# Side-chain substitutions in a minibinder against a Thermomicrobia beta-lactamase domain protein

A surface that mixes hydrophobic side chains, charges and exposed loop backbone poses a chemical problem: a binder must cover it while compensating any polar groups it removes from water. The site considered here, on a beta-lactamase domain protein from Thermomicrobia, presented such a mixture to a 64-residue minibinder.

Target sequence: MRLTVLGGAAASPNPGQGCSSYLVESDGVRVLLDCGSDTFSTLRSVTDFRAIETILISHVHSDHTLDLVPYRYGLKYAPGGPSRPIPLWMPPGGEDFLHGLAAAFSTNADEVRSFFDVFAVREYDPQRPAEIGPFAIRFHRTKHFIPCWAMRLEMDGRSLVYLADTGPDQALVDFSRDADLLICEGTHINPPPEPAGHLTARQAGEIAAAAGARKLLLTHLWAELGFDRYRQEAESVFSPVVIAEPKLVIEV

Starting binder sequence: MSDMSPAQKEALRYLLKARAELLQMEIEGMVDGGYSLNHPEVRRLREDKADVKEALRELAELMA

Co-folded model of the target and the binder:
């Protein structure tokens, strides 16, 4: 498995760095985890955006979904001709969300219904394992300000876990057990007042250590707080830690 | 609202359904985060959702 980072910013882009999007590749199969603000142009710089096997969305916040709009325009209008509809797996309720988003750009119901027809949209059932090409996929509900699902991708005895937006949750350790790569948000340096919908970098490191992860990719970061400071906090409890940045490649 | 074309009414229905779903998502997120159903913000979200659901019912009658 190969992971390519397409962003790694928090709720809003950092300079030169989009929000949440991660490209997972194996055996010529490409899976995109989230499609956040300012990530589509980076995706185009690293692969053929028409050749994505499936797009998986963790939750409907804009920093995980907004670039589905430019993606739609690229698939519909960019030179190179039409492509097959790309499977787009939305969380429960995500279809209604997409209709609302389409309605902002549409003048009538026919346009609303067809706006995202470049995607083959479905809602995944988080209570059931799924398969995409060679990847076996499991979901886990996180603790966030809206329903959000972490994802565990397994292939040929290798595992990649994406802990999308979450506050502290002991069950994340079991979900992340023995991950070869743990992608985990570490939005805060210091714990916020309760309730928390995000982790500190130290808490991300604590999950990685307790789960026995081989590597932590720390992501969902504010440039203003200092990437070195985020690294130092996670490294106080776990190593190795890699800080998310656009076009970073990790072999899993 | 009765003066809207059928296509405009259906487009509005999509927006109202999306709004109701997002309100439901926020309620679920706050409850998962430990807020009680009696918390003022949770009550506000639930009232807003009820208002949107009522608008959906009114719109459905106009589309019938």
């Amino acid at each position: 498995m190969r992971l390519t980072v397409l962003g790694g910013a928090a709720a809003s882009p950092n300079p030169g760095q989009g929000c949440s999007s991660y490209l997972v590749e194996s055996d010529g199969v490409r899976v995109l985890l989230d499609c956040g603000s300012d990530t589509f142009s980076t995706l185009r710089s690293v692969t053929d955006f028409r050749a994505i096997e499936t797009i998986l969305i963790s939750h409907v916040h804009s920093d995980h979904t907004l670039d589905l709009v430019p993606y739609r325009y690229g698939l519909k209008y960019a030179p190179g001709g039409p492509s097959r509809p790309i499977p787009l797996w939305m969380p429960p309720g995500g279809e209604d969300f997409l209709h609302g988003l389409a309605a902002a750009f549409s003048t009538n119901a026919d346009e609303v219904r067809s706006f995202f027809d470049v995607f083959a949209v479905r809602e995944y059932d988080p209570q059931r394992p799924a398969e995409i090409g060679p990847f076996a996929i499991r979901f886990h509900r996180t603790k966030h300000f809206i329903p959000c699902w972490a994802m565990r991708l397994e292939m040929d005895g290798r595992s990649l876990v994406y802990l999308a937006d979450t506050g502290p949750d002991q069950a994340l350790v079991d979900f992340s057990r023995d991950a070869d790569l743990l992608i985990c948000e570490g939005t805060h340096i210091n714990p916020p007042p309760e309730p928390a919908g995000h982790l500190t970098a130290r808490q991300a490191g604590e999950i990685a250590a307790a789960a026995g992860a081989r590597k932590l990719l720390l992501t969902h970061l504010w440039a203003e707080l200092g990437f070195d400071r985020y690294r130092q906090e996670a490294e106080s409890v776990f190593s190795p830690v890699v800080i998310a940045e656009p076009k970073l490649v990790i072999e899993v | 609202m009765s003066d809207m074309s059928p296509a405009q009414k259906e487009a509005l229905r999509y927006l109202l359904k999306a709004r109701a779903e997002l309100l439901q998502m926020e309620i679920e997120g706050m409850v998962d985060g430990g807020y009680s159903l009696n918390h003022p913000e949770v009550r506000r979200l639930r009232e807003d959702k009820a208002d949107v659901k009522e608008a959906l019912r009114e719109l459905a009658e106009l589309m019938a």

All structures and binding effects described here were computed, not measured.

The binder's first helix lay across the site, with E10, A11, Y14 and L15 facing target residues between H99 and R113. Further along, binder K17 and E21 met target D96, binder M25 occupied a hydrophobic patch, and binder E28 and D32 paired with target R141. Each variant was compared with the reference, the best design up to that point.

## A7R/Y14F

A7R/Y14F gave a large predicted loss against the starting design. Binder A7 had grazed target N108 and A109, while binder Y14 had rested against target H99, A109, V112 and R113. The variant could not be placed reliably, so the effects of the added arginine and the missing hydroxyl remained unresolved.

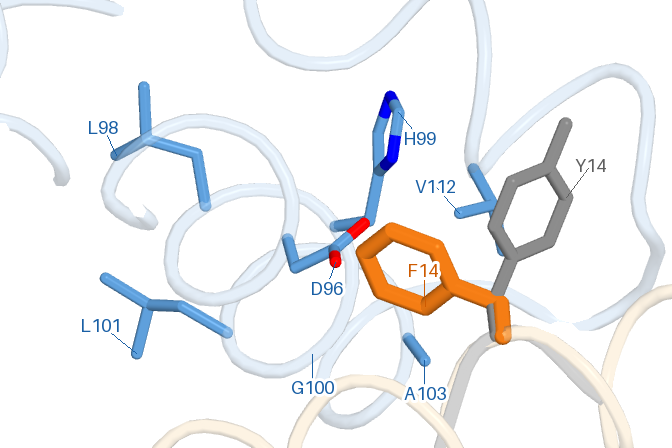
Y14F, overlaid on the earlier pose, with the old side chain gray, the new one orange and target residues including H99, A103 and V112 blue. Throughout, dashed lines are the polar contacts of just the one model drawn; only those that persist from model to model count as bonds in the text.

## E21V

E21V was predicted to improve binding and was carried forward. Both side chains lay against target G93 and D96, but glutamate had brought its negative charge close to that of the aspartate. Valine probably helped by removing this repulsion while preserving the packing.

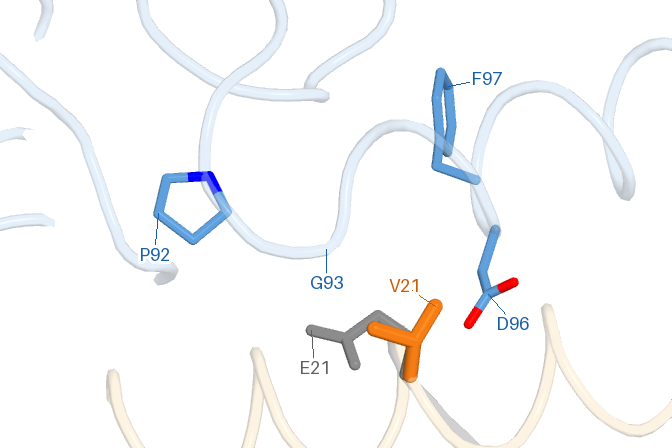
E21V beside target G93 and D96.

## A7D/G33Y

Predicted affinity rose sharply with A7D/G33Y, and both substitutions entered the reference. The original residues had hardly reached the target. Binder D7 now met target N108 and hydrogen-bonded to the backbone of target A109. Binder Y33 settled against target K143, H144, F145, P195 and A196, hydrogen-bonding to the backbone of K143, H144 and A196.

Elsewhere, binder K17 gained packing against target D96, and binder D32 a backbone hydrogen bond to target K143. The helix appeared better secured at both ends, although neither substitution was tested alone.

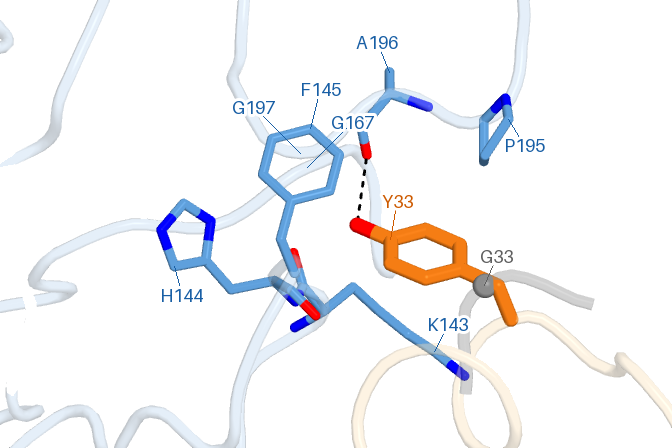
G33Y among target K143, H144, F145, P195 and A196.

## E28I

E28I was a much poorer predicted binder. Isoleucine kept the contact with target P147 but could not replace the salt bridge to target R141, suggesting that this position needed charge as well as packing.

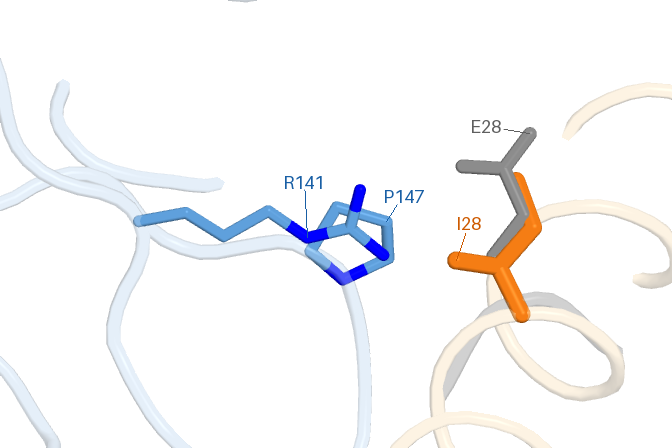
E28I with target R141 and P147.

## K17A

K17A left predicted affinity about the same and was not retained. Lysine had leaned on target D96, whereas alanine scarcely reached it, so this contact seemed dispensable.

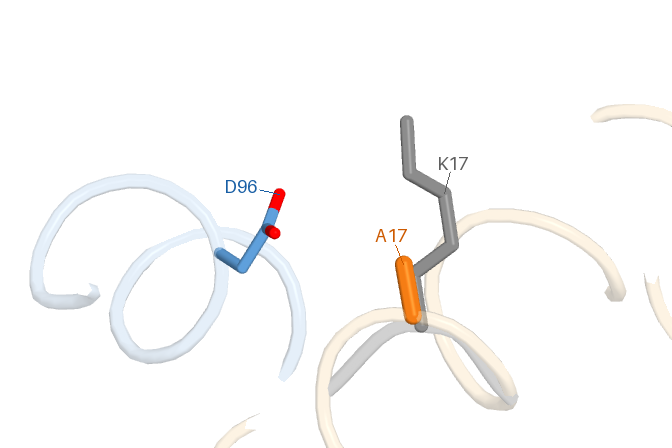
K17A opposite target D96.

## D7N/M25E

D7N/M25E was predicted to impair binding severely. Binder N7 preserved the hydrogen bond to target A109. Binder M25 had spanned target V60, G93, I146 and P147, but glutamate kept only the last two. Binder K17 also lost its packing, and binder D32 and Y33 lost hydrogen bonds to target K143 and H144, respectively. Placing a carboxylate in a hydrophobic patch was the likelier cause, though it was not isolated.

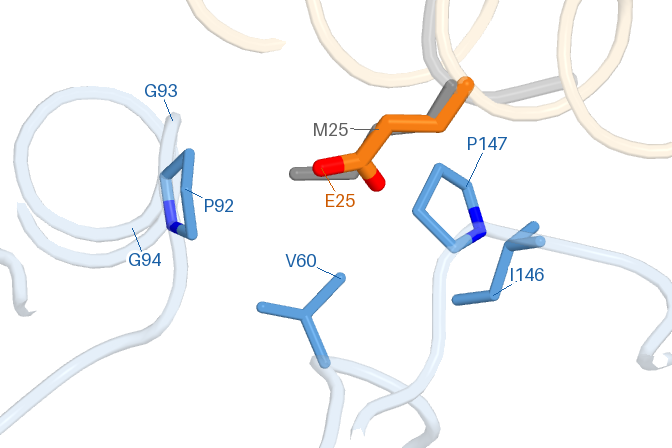
M25E near target V60, G93, I146 and P147.

## Q8T/E26I

By the model, Q8T/E26I was far less likely to bind. Binder Q8 had hydrogen-bonded to the backbone of target T107, while the shorter threonine made no lasting contact. Binder position 26 only skimmed target F145 and I146 with either side chain. The lost bond may have mattered, but a cost from isoleucine could not be excluded.

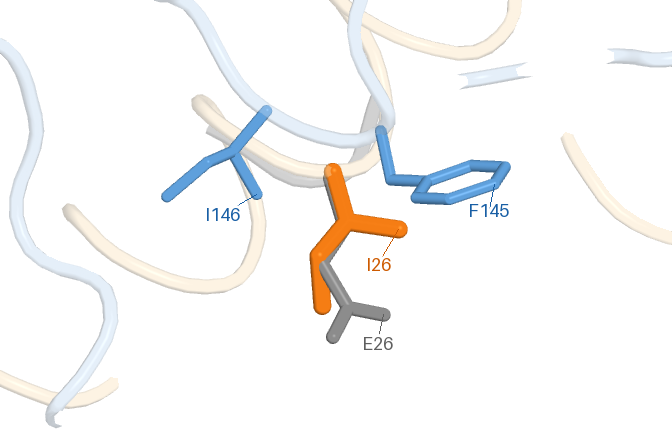
E26I beside target F145 and I146.

## Y14D/G29A

A large predicted loss followed Y14D/G29A, for which no dependable binding arrangement emerged. Aspartate removed the ring that had covered target H99, V112 and R113. Alanine added a methyl group where binder G29 had lightly touched target H144 through P147. Lost packing, crowding or both could have been responsible.

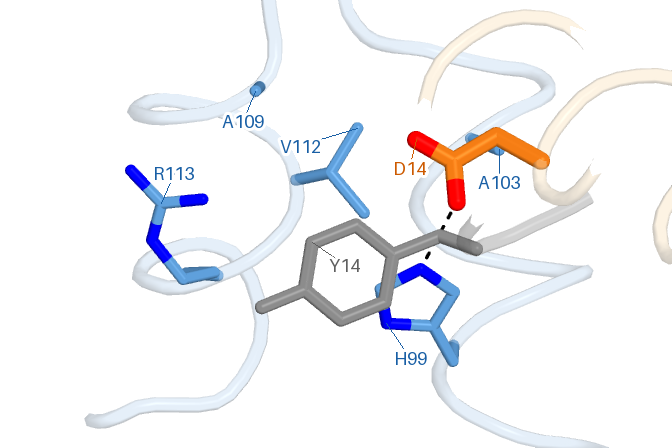
Y14D with target H99, V112 and R113.

## Y35L

Y35L made little difference to predicted binding and was set aside. This binder loop residue had only brushed target P195, and leucine formed no persistent contact, consistent with a peripheral position.

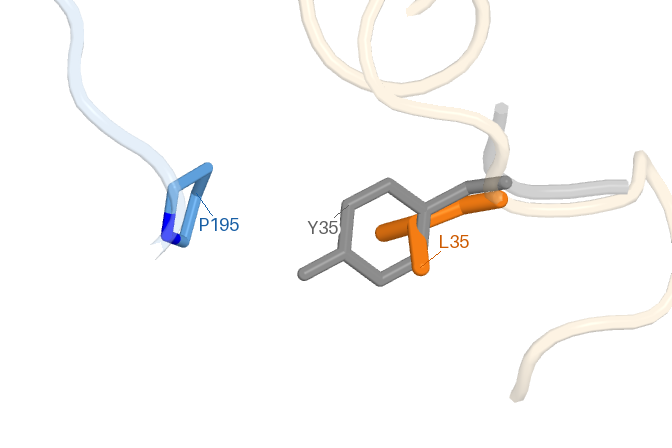
Y35L near target P195.

## D7E/Y33F

Predicted affinity held roughly level with D7E/Y33F, leaving the reference unchanged. Binder E7 lost the hydrogen bond to target A109. Binder F33 lost tyrosine's hydrogen bonds but kept its packing partners, and binder Y14 gained a hydrogen bond to target R113. The ring at position 33 thus seemed more important than its hydroxyl, although compensation was possible.

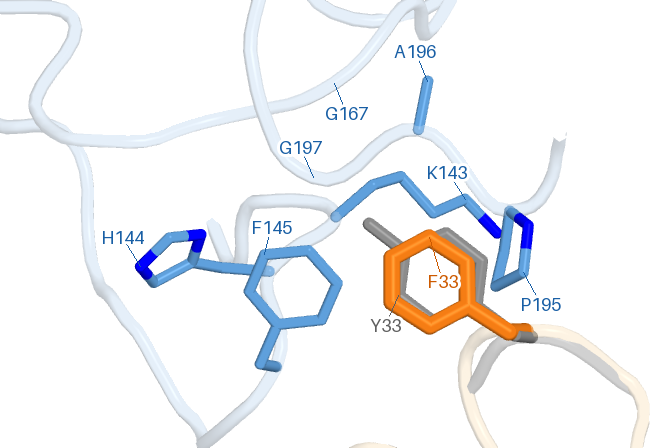
Y33F among target K143, H144, F145, P195 and A196.

## L15N/M25V

With L15N/M25V, predicted affinity fell steeply, and the binder's position became uncertain. Asparagine put a polar amide where leucine had met target A103, while valine offered less reach than methionine across the patch around target V60 and I146. Both replacements also generally favor helices less, so either could have contributed.

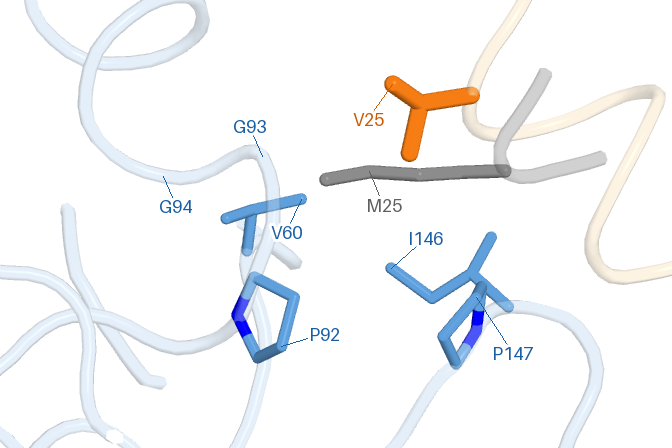
M25V with target V60, G93, I146 and P147.

## D7S/M25R

D7S/M25R was a far poorer predicted binder and yielded no trustworthy complex. Serine replaced the aspartate that had engaged target N108 and A109, and arginine brought bulk and charge to methionine's hydrophobic patch. Every replacement of binder M25 had now accompanied a large predicted loss, though always alongside another substitution.

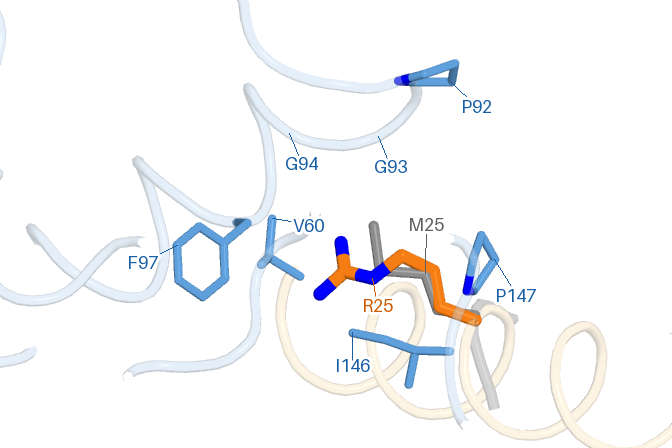
M25R near target V60, F97, I146 and P147.

## E10Q

E10Q was approximately neutral for predicted binding and was not adopted. Glutamine stayed against target A109 but gave up the salt bridge to target R113. Binder Y14 gained contact with target A109, while binder Y33 lost its hydrogen bond to target H144. This salt bridge appeared less important than that of binder E28.

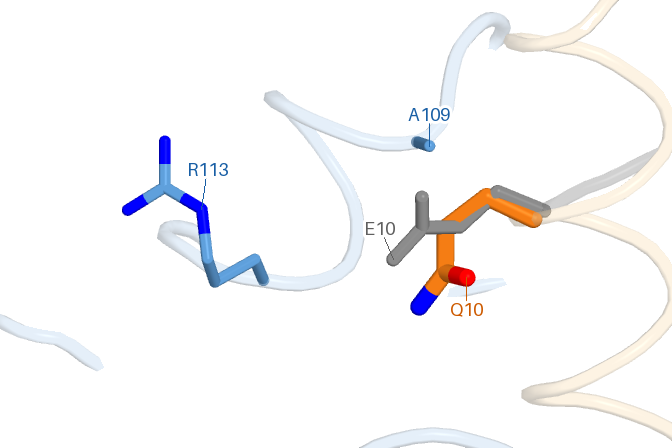
E10Q beside target A109 and R113.

## Y14S

Y14S was predicted to impair binding. Serine still touched target H99 but no longer reached target V112 or R113. Binder D7 also lost its hydrogen bond to target A109, although binder L15 picked up target G100. The large ring therefore seemed to help seat this end of the helix.

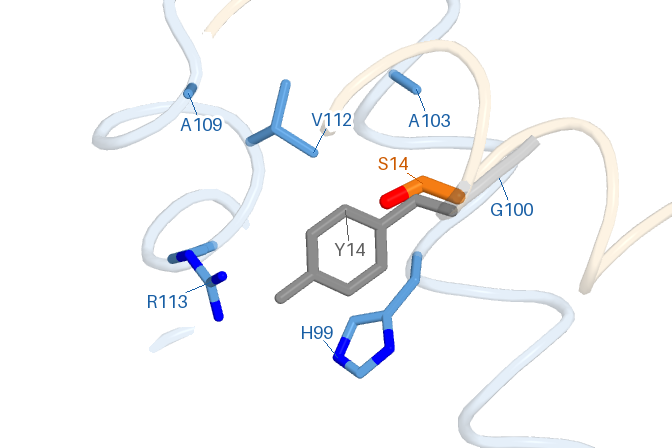
Y14S with target H99, V112 and R113.

## Y14T/L22M

Y14T/L22M produced a predicted loss. Threonine, like serine, retained only target H99, and binder D7 lost its contacts with target N108 and A109. Binder M22 packed against target V60, which leucine had merely grazed, but this apparently did not offset the missing ring.

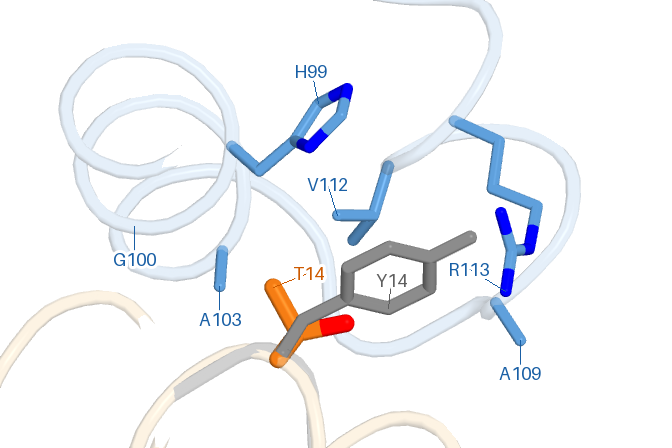
Y14T near target H99, V112 and R113.

## E28F/D32T

E28F/D32T was much less likely to bind, according to the model, and could not be positioned with confidence. It removed both carboxylates that had paired with target R141. Together with E28I, this suggested that the arginine needed acidic partners.

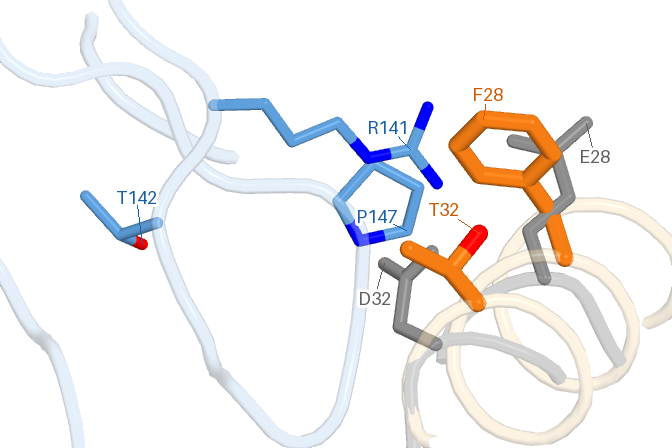
E28F/D32T, overlaid on the earlier pose, with target R141, T142 and P147.

## A11M/E26R

A11M/E26R gave a predicted gain and became the reference. Binder A11 had contacted only target A109, whereas methionine also reached target N108 and V112. Binder R26, like the glutamate before it, hardly touched target F145 and I146. Binder Y14 gained packing with target A109 and a hydrogen bond to target R113, while binder Y33 lost its bond to target H144. Fuller packing around methionine offered a plausible explanation, but the charge reversal might also have contributed.

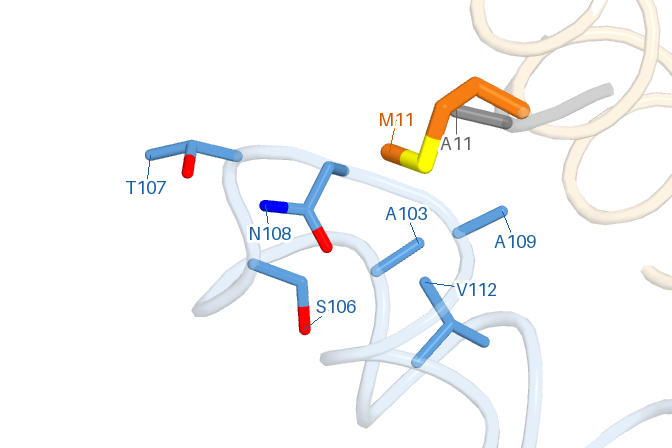
A11M among target N108, A109 and V112.

## A7D/A11M/E21V/E26R/G33Y

The best design overall combined these five substitutions. It was a far better predicted binder than the starting design, and its interface was modelled with confidence.

Final binder sequence: MSDMSPDQKEMLRYLLKARAVLLQMRIEGMVDYGYSLNHPEVRRLREDKADVKEALRELAELMA

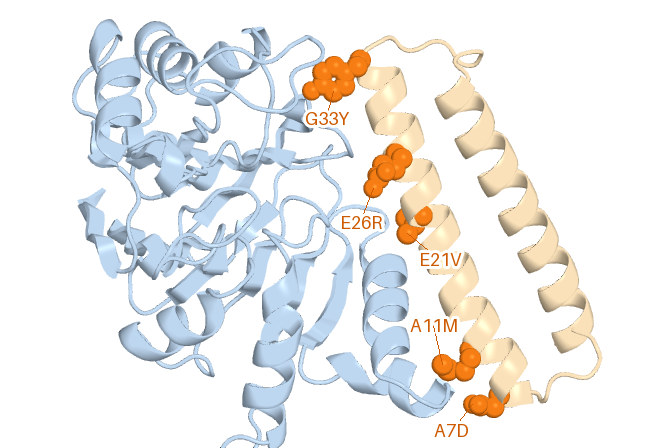
The final complex, with the target pale blue, the binder pale orange and side chains differing from the start as orange spheres.

## What the predictions favored

The predictions favored a helix with hydrophobic packing along its length and charges matched to the target. On the binder, this meant tyrosine at 14 against target H99, V112 and R113, an uncharged residue such as valine at 21 beside target D96, and glutamate at 28 facing target R141. Paired substitutions gave less direct support for methionine at binder positions 11 and 25, leucine at 15, aspartate at 32, an aromatic ring at 33, and polar residues at 7 and 8 beside the target's T107–A109 segment.

Binder positions 10, 17 and 35 tolerated the replacements tried. By the model, the features to avoid were a small polar residue at 14, a negative charge at 21, a hydrophobic replacement for the acid at 28 and, probably, a charged or shortened side chain at 25.